Client: The target is a T9SS sorting signal type C domain-containing protein from Flavobacterium sp. Root420, possibly just one domain of it. The site is a patch of strands and adjoining loops, and the binder is a nanobody.

Target sequence: MKDKTIKVTSAKENIKEVTIFDISGKMIYTKTKVNSSELHLSNLQSGNQVLLAKVTLENDYVVTKKVLFQ

Starting nanobody: QVKLEESGGGSVQTGGSLRLTCAASGRTSGIYNIGWFRQAPGKEREFVSGINWIIGVTGYADSVKGRFTISRDNAKNTVDLQMNSLKPEDTAIYYCAAAVQVGDIEPEKYYAYWGQGTQVTVSS

Predicted starting complex, target first:
Amino acid sequence: MKDKTIKVTSAKENIKEVTIFDISGKMIYTKTKVNSSELHLSNLQSGNQVLLAKVTLENDYVVTKKVLFQ
Amino acid sequence: QVKLEESGGGSVQTGGSLRLTCAASGRTSGIYNIGWFRQAPGKEREFVSGINWIIGVTGYADSVKGRFTISRDNAKNTVDLQMNSLKPEDTAIYYCAAAVQVGDIEPEKYYAYWGQGTQVTVSS
Repeated sequence: MKDKTIKVTSAKENIKEVTIFDISGKMIYTKTKVNSSELHLSNLQSGNQVLLAKVTLENDYVVTKKVLFQ
Repeated sequence: QVKLEESGGGSVQTGGSLRLTCAASGRTSGIYNIGWFRQAPGKEREFVSGINWIIGVTGYADSVKGRFTISRDNAKNTVDLQMNSLKPEDTAIYYCAAAVQVGDIEPEKYYAYWGQGTQVTVSS
């Protein structure tokens, strides 16, 4: 079985924070003050599900990404 | 309404290992994070390691990275802290704590429920 991971990268701006939601919109994880162009979460212990990652950049742009755990 | 009970503490020599267990009971469905904190005599309590109860993201204090591993067993409602390569500086009372609100894993202020603590002593 493959290790479950979430990796978020930004080409231009550092990441300010990442918040992860389940499909019902419930916040399940947050990391503030990332202060890096990437965030790598590995060895996750999650069941199969779809998650949404809200990524806020240091310039306050927001990008939302779908993450599939299977 | 969350009850936490630590076990596994004790005495070891430098370089030894201990495994701490935190057992959660009560209204555990509301737990967001479980954290381990420690307090040495004369010092403020500090974060050691934590785990997000929902997807299992872990965090570690820099002083324990590579030596300590946190893991959870949701079926048993337990969280373990495997402590390897122990040093005298790791001597402290270790507390398990639960956060029932959204927040980062590291800040103590998010943790509302606390166990009574278990002593870890590392001798030279």

Consultant: Every structure here is a computed model, and every outcome is a prediction from it rather than a measurement. Numbering runs sequentially along each chain, not by an antibody scheme.

Client: In the binder's CDR2, Val57 rests against target Tyr29, Leu41 and Leu44. What does V57K do?

Consultant: It is predicted to diminish binding sharply, and the mutant has no reliable placement on the target. Those three residues form a hydrophobic patch, probably a costly place to bury lysine's charge.

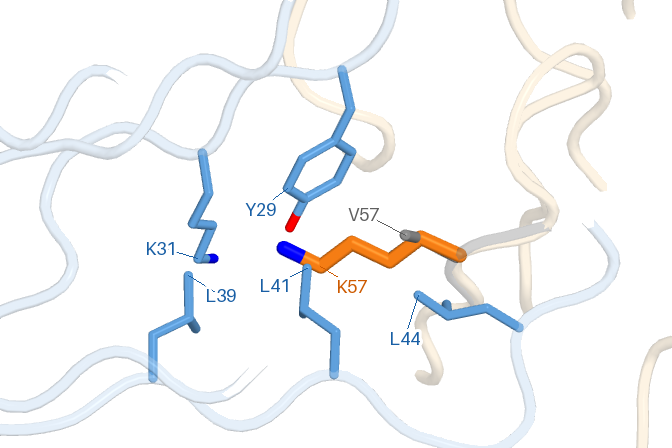
V57K overlaid on the earlier pose, with the old side chain gray, the new one orange, and target residues including Tyr29, Leu41 and Leu44 blue. Each close-up shows one of several predicted models, with close polar atoms joined by dashes; the description keeps to bonds found in a majority of the models.

Client: Its neighbor Gly56 only grazes target Asn43, Leu44 and Gln45. How about G56A?

Consultant: That comes out ahead in the prediction and becomes the working design. Ala56 packs against target Gln45, although binder Ile55 loses contact with target Ser46. The added methyl group plausibly fills a small gap and may also stiffen the loop.

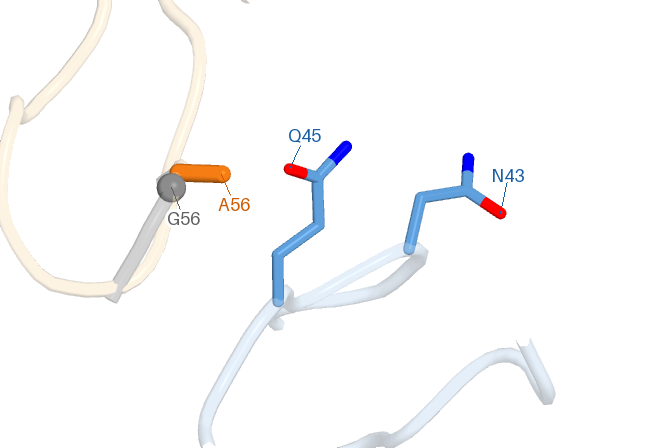
G56A beside target Asn43 and Gln45.

Client: A56G+Y110D takes that methyl off target Gln45 and replaces CDR3's Tyr110, which has no lasting target contact. What happens?

Consultant: The calculation disfavors it, so Ala56 stays. Gly56 merely brushes the target loop. Binder Arg72 and Val102 gain contacts, but binder Tyr32 loses its hydrogen bonds to the target backbone, and Asp104 its packing against target Thr32. Removing the methyl probably contributes, though the new charge may too.

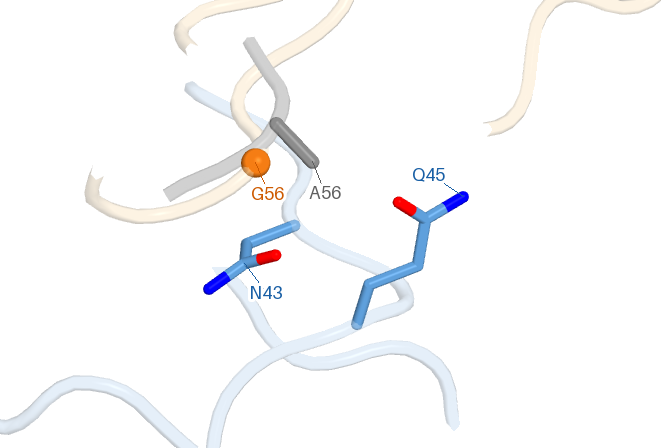
A56G near target Asn43 and Gln45.

Client: What about I55L+V57I? In the working design, Ile55 touches target Ile28 and shares a backbone hydrogen bond with Gln45, while Val57 sits on its hydrophobic patch.

Consultant: Predicted binding is essentially unchanged, and neither change is kept. Leu55 retains the bond and the Ile28 contact while also reaching target Ile20 and Leu51. Ile57 touches the same residues as valine. Both positions seem to tolerate these similar hydrophobic side chains, but additional contacts need not mean an advantage.

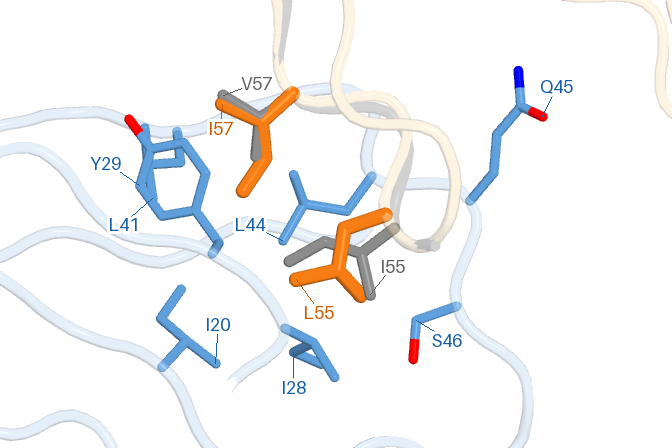
I55L+V57I among target Ile20, Ile28, Tyr29, Leu41, Leu44 and Gln45.

Client: And I54L+V57E? Ile54 lies against target Ile28, and Val57 against Tyr29 and the two leucines.

Consultant: This pair is predicted to destabilize the complex greatly, leaving no trustworthy pose. As with lysine, a charge on the hydrophobic patch is the likely problem, although the effect of Leu54 cannot be separated out.

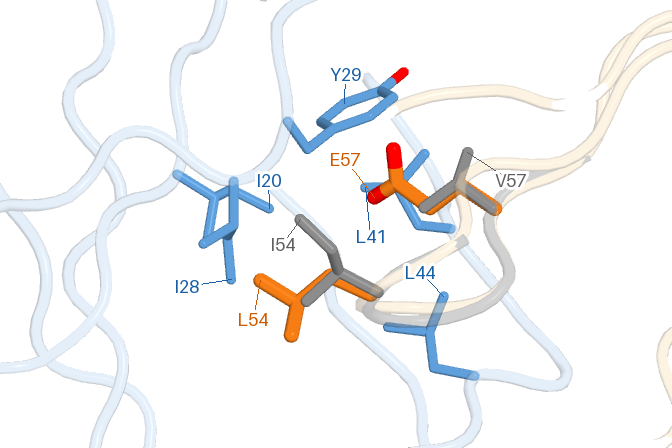
I54L+V57E overlaid on the earlier pose, with target Ile20, Ile28, Tyr29, Leu41 and Leu44.

Client: V57N+V102L changes that same valine along with CDR3's Val102, which touches target Met27. How does it fare?

Consultant: It falls far behind in the prediction, with no dependable arrangement to inspect. Asparagine is neutral but polar, so the patch may reject polarity as well as charge. This mutant alone cannot tell us what Leu102 contributes.

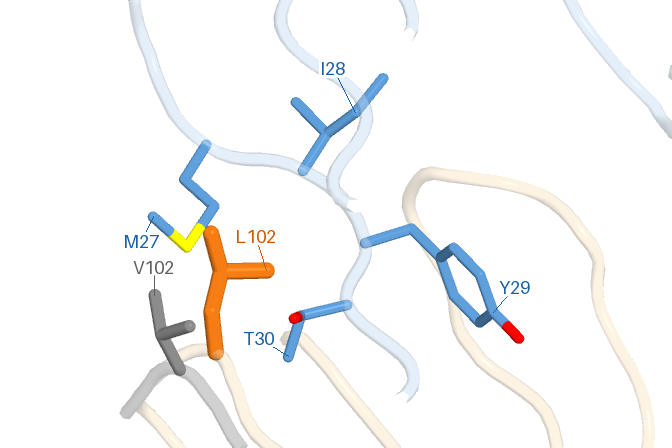
V102L superimposed on the earlier pose, near target Met27, Ile28, Tyr29 and Thr30.

Client: Take I55Q+D104N. Ile55 contacts target Ile28 and Gln45. Asp104, in CDR3, packs against target Lys31 and Thr32 and hydrogen bonds to the threonine's side chain and backbone.

Consultant: The calculation strongly disfavors it and cannot place the binder with confidence. Glutamine brings a polar amide into nonpolar surroundings, while asparagine removes a charge and turns an acceptor into a donor. Either could be responsible.

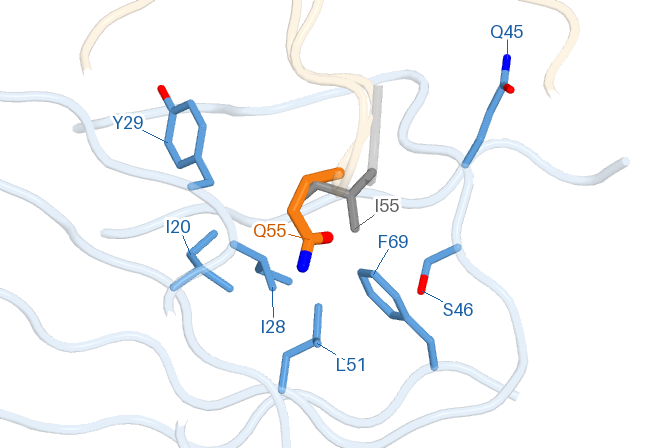
I55Q overlaid on the earlier pose, with target residues including Ile28, Gln45 and Leu51.

Client: I54V+D104R shortens the side chain on target Ile28 and reverses the charge beside target Lys31 and Thr32. What is the result?

Consultant: Binding is predicted to diminish greatly, and no convincing pose emerges. Arginine's side chain cannot accept hydrogen bonds as aspartate's does, and it may repel Lys31. The smaller Val54 could also give up some packing.

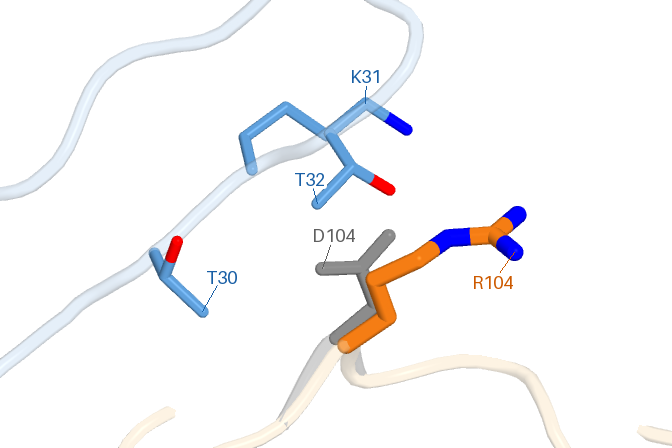
D104R set onto the earlier pose beside target Thr30, Lys31 and Thr32.

Client: What of Y32M+E106Y? Binder Tyr32, in CDR1, touches target Ile28 and Tyr29 and hydrogen bonds to the backbone of Tyr29 and Thr30. CDR3's Glu106 forms a salt bridge with target Lys31.

Consultant: Far behind in the prediction, with its position on the target unresolved. Methionine lacks tyrosine's hydroxyl, and tyrosine lacks glutamate's charge. Losing both kinds of polar interaction may explain it, but I cannot divide the blame.

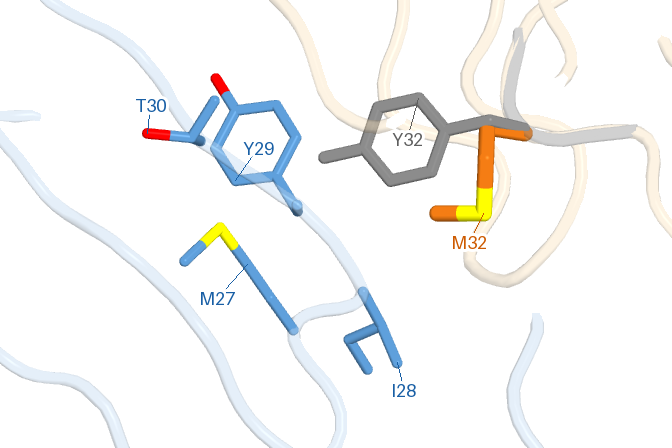
Y32M overlaid on the earlier pose, with target Met27, Ile28, Tyr29 and Thr30.

Client: How does I54M+V102L do? Ile54 sits on target Ile28, and Val102 on target Met27.

Consultant: It is predicted to boost binding, so both changes join Ala56 in the working design. Met54 stays on Ile28, while Leu102 extends across target Met27, Tyr29 and Thr30. Binder Tyr32 loses its Ile28 contact and its bonds to the target backbone, so those appear dispensable here. Leucine's wider coverage is a plausible reason for the gain, though methionine may share the credit. It also points to Asn57 as the likelier liability in V57N+V102L.

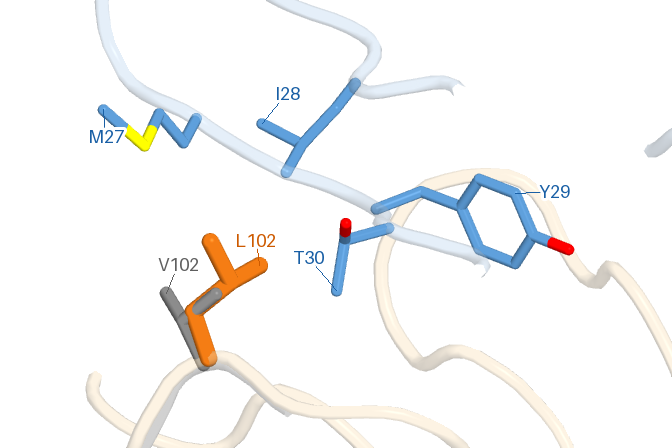
V102L beside target Met27, Ile28, Tyr29 and Thr30.

Client: K109E+Y110D makes two CDR3 residues acidic. Neither Lys109 nor Tyr110 touches the target consistently. Does it matter?

Consultant: The mutant is disfavored by the calculation and is dropped. The new residues make no consistent contact either, so contacts do not explain this. Altered loop shape or overall charge might.

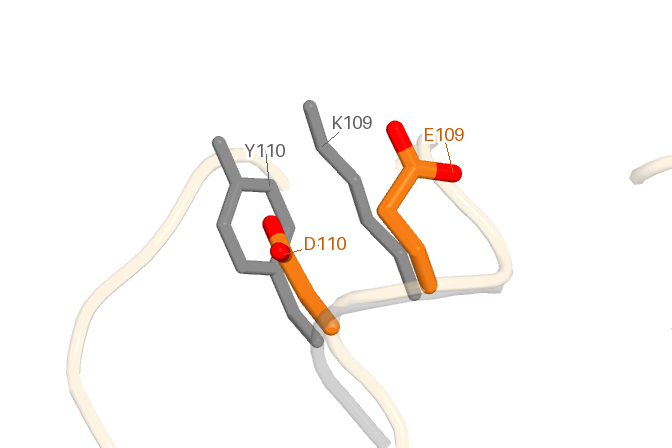
K109E+Y110D, with no target residue near enough to draw.

Client: Consider N52Q+L102N. Asn52, in CDR2, hydrogen bonds to the backbone of target Ile28 and leans on Tyr29. Leu102 covers target Met27, Tyr29 and Thr30.

Consultant: The changes are predicted to destabilize the complex severely, and the model settles on no reliable pose. Glutamine may be too long for the backbone bond, while Asn102 puts a polar group where leucine offers hydrophobic packing.

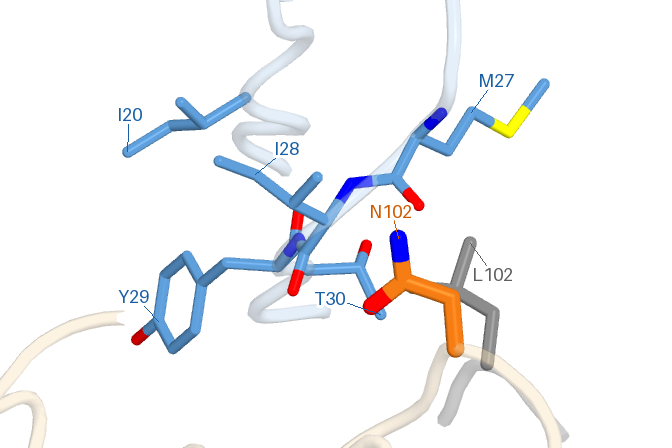
L102N superimposed on the earlier pose, with target residues including Met27, Tyr29 and Thr30.

Client: And N52T+L102F, starting from those same two residues and contacts?

Consultant: It comes out far behind in the prediction. Phe102 spreads over target Thr19, Met27, Ile28, Tyr29 and Thr30, and binder Ile55 gains contact with target Ile28 and Ser46. Thr52 still touches Tyr29 but lacks the hydrogen bond to Ile28. That loss may outweigh the added packing, since a covered backbone group is costly to leave unpaired.

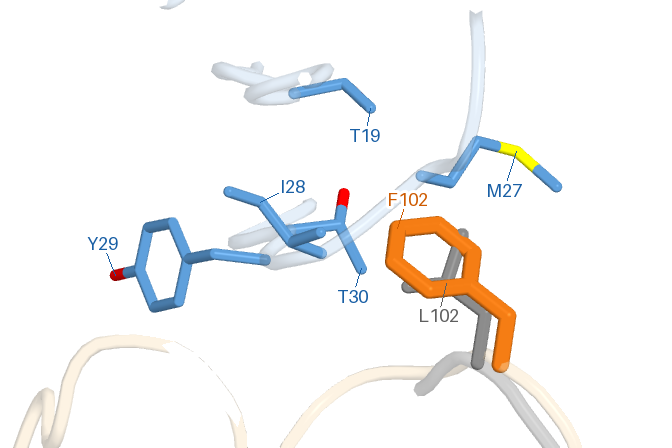
L102F with target Thr19, Met27, Ile28, Tyr29 and Thr30.

Client: What about D104R by itself? Asp104 still lies against target Lys31 and Thr32, hydrogen bonding to the threonine's side chain and backbone.

Consultant: The calculation heavily disfavors it and yields no credible pose, so Asp104 stays. Here the penalty belongs to this change alone. Lost bonds to Thr32, repulsion from Lys31 and arginine's bulk are all plausible causes, and they could account for I54V+D104R without any harm from Val54.

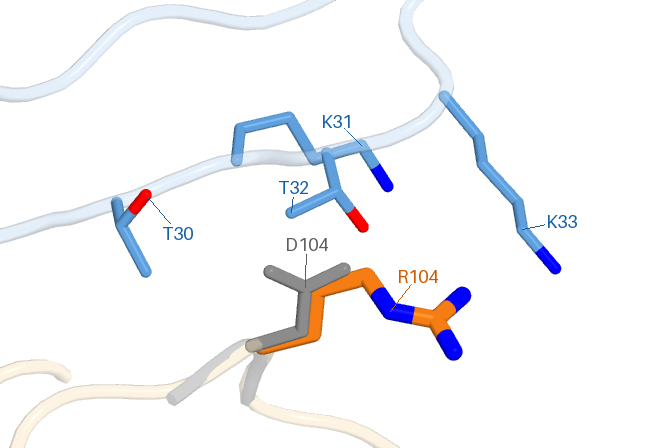
D104R overlaid on the earlier pose, with target Thr30, Lys31, Thr32 and Lys33.

Client: G30S+L102F again replaces the leucine on target Met27, Tyr29 and Thr30, together with CDR1's Gly30, which has no regular target contact. What then?

Consultant: This is predicted to stabilize the complex and becomes the working design. Phe102 makes the same broad contacts as in N52T+L102F, and binder Ile55 picks up target Ile28, Ser46 and Leu51. Ser30 has no regular contact, so the ring is the likelier contributor, though an indirect effect of serine remains possible. The comparison suggests that N52T is what hurts that earlier mutant.

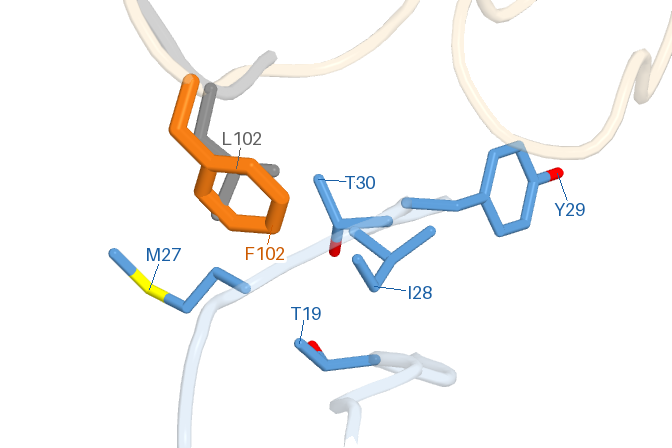
L102F beside target Thr19, Met27, Ile28, Tyr29 and Thr30.

Client: How does I55V+D104V compare? Ile55 now touches target Ile28, Ser46 and Leu51 and shares its backbone bond with Gln45. Asp104 rests against target Thr32 and hydrogen bonds to it.

Consultant: It is predicted to diminish binding steeply, and the binder's placement becomes uncertain. Val55 may be too short to keep isoleucine's packing, and Val104's side chain cannot hydrogen bond to Thr32. The two effects cannot be separated here.

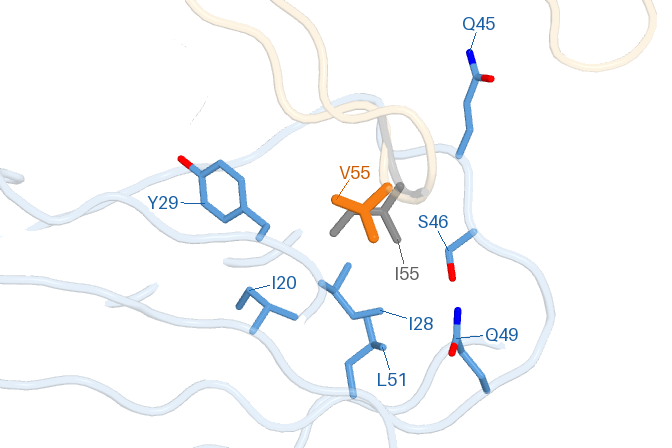
I55V set onto the earlier pose, with target residues including Ile28, Gln45, Ser46 and Leu51.

Client: Which design is best overall?

Consultant: The one carrying G30S+I54M+G56A+V102F. It comes out far ahead of the start in the prediction, with moderate confidence in its modeled interface.

Final nanobody: QVKLEESGGGSVQTGGSLRLTCAASGRTSSIYNIGWFRQAPGKEREFVSGINWMIAVTGYADSVKGRFTISRDNAKNTVDLQMNSLKPEDTAIYYCAAAVQFGDIEPEKYYAYWGQGTQVTVSS

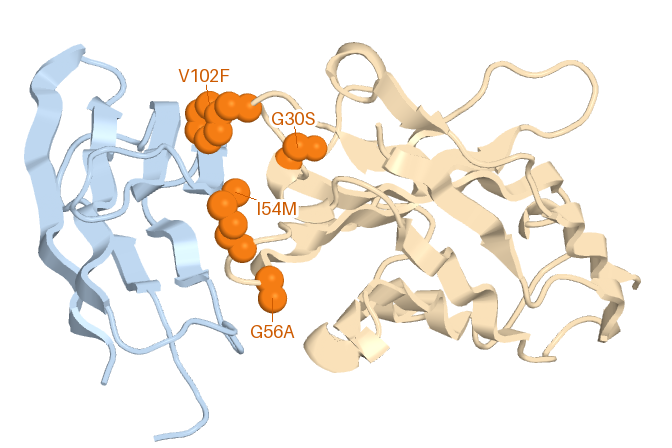
The whole final complex, with the target pale blue, the binder pale orange, and the side chains that differ from the start as orange spheres.

Client: So what does this target want from a binder?

Consultant: The predictions favor hydrophobic packing around the target's Ile28 and Tyr29 strand, anchored by well-placed hydrogen bonds. In the binder's CDR2, that means methionine at 54, isoleucine or leucine at 55, alanine over glycine at 56, and valine or isoleucine at 57, facing target Tyr29, Leu41 and Leu44. In CDR3, the favored designs carry a large hydrophobic residue at 102, with phenylalanine covering the most. The polar anchors appear to be binder Asn52, on the backbone of target Ile28, and binder Asp104, on target Thr32.

The predictions argue most directly against lysine at 57 and arginine at 104. Paired changes also warn against polar side chains at 55, 57 or 102, replacing Asn52 or Asp104, giving up Tyr32 and Glu106 together, and making 109 and 110 acidic.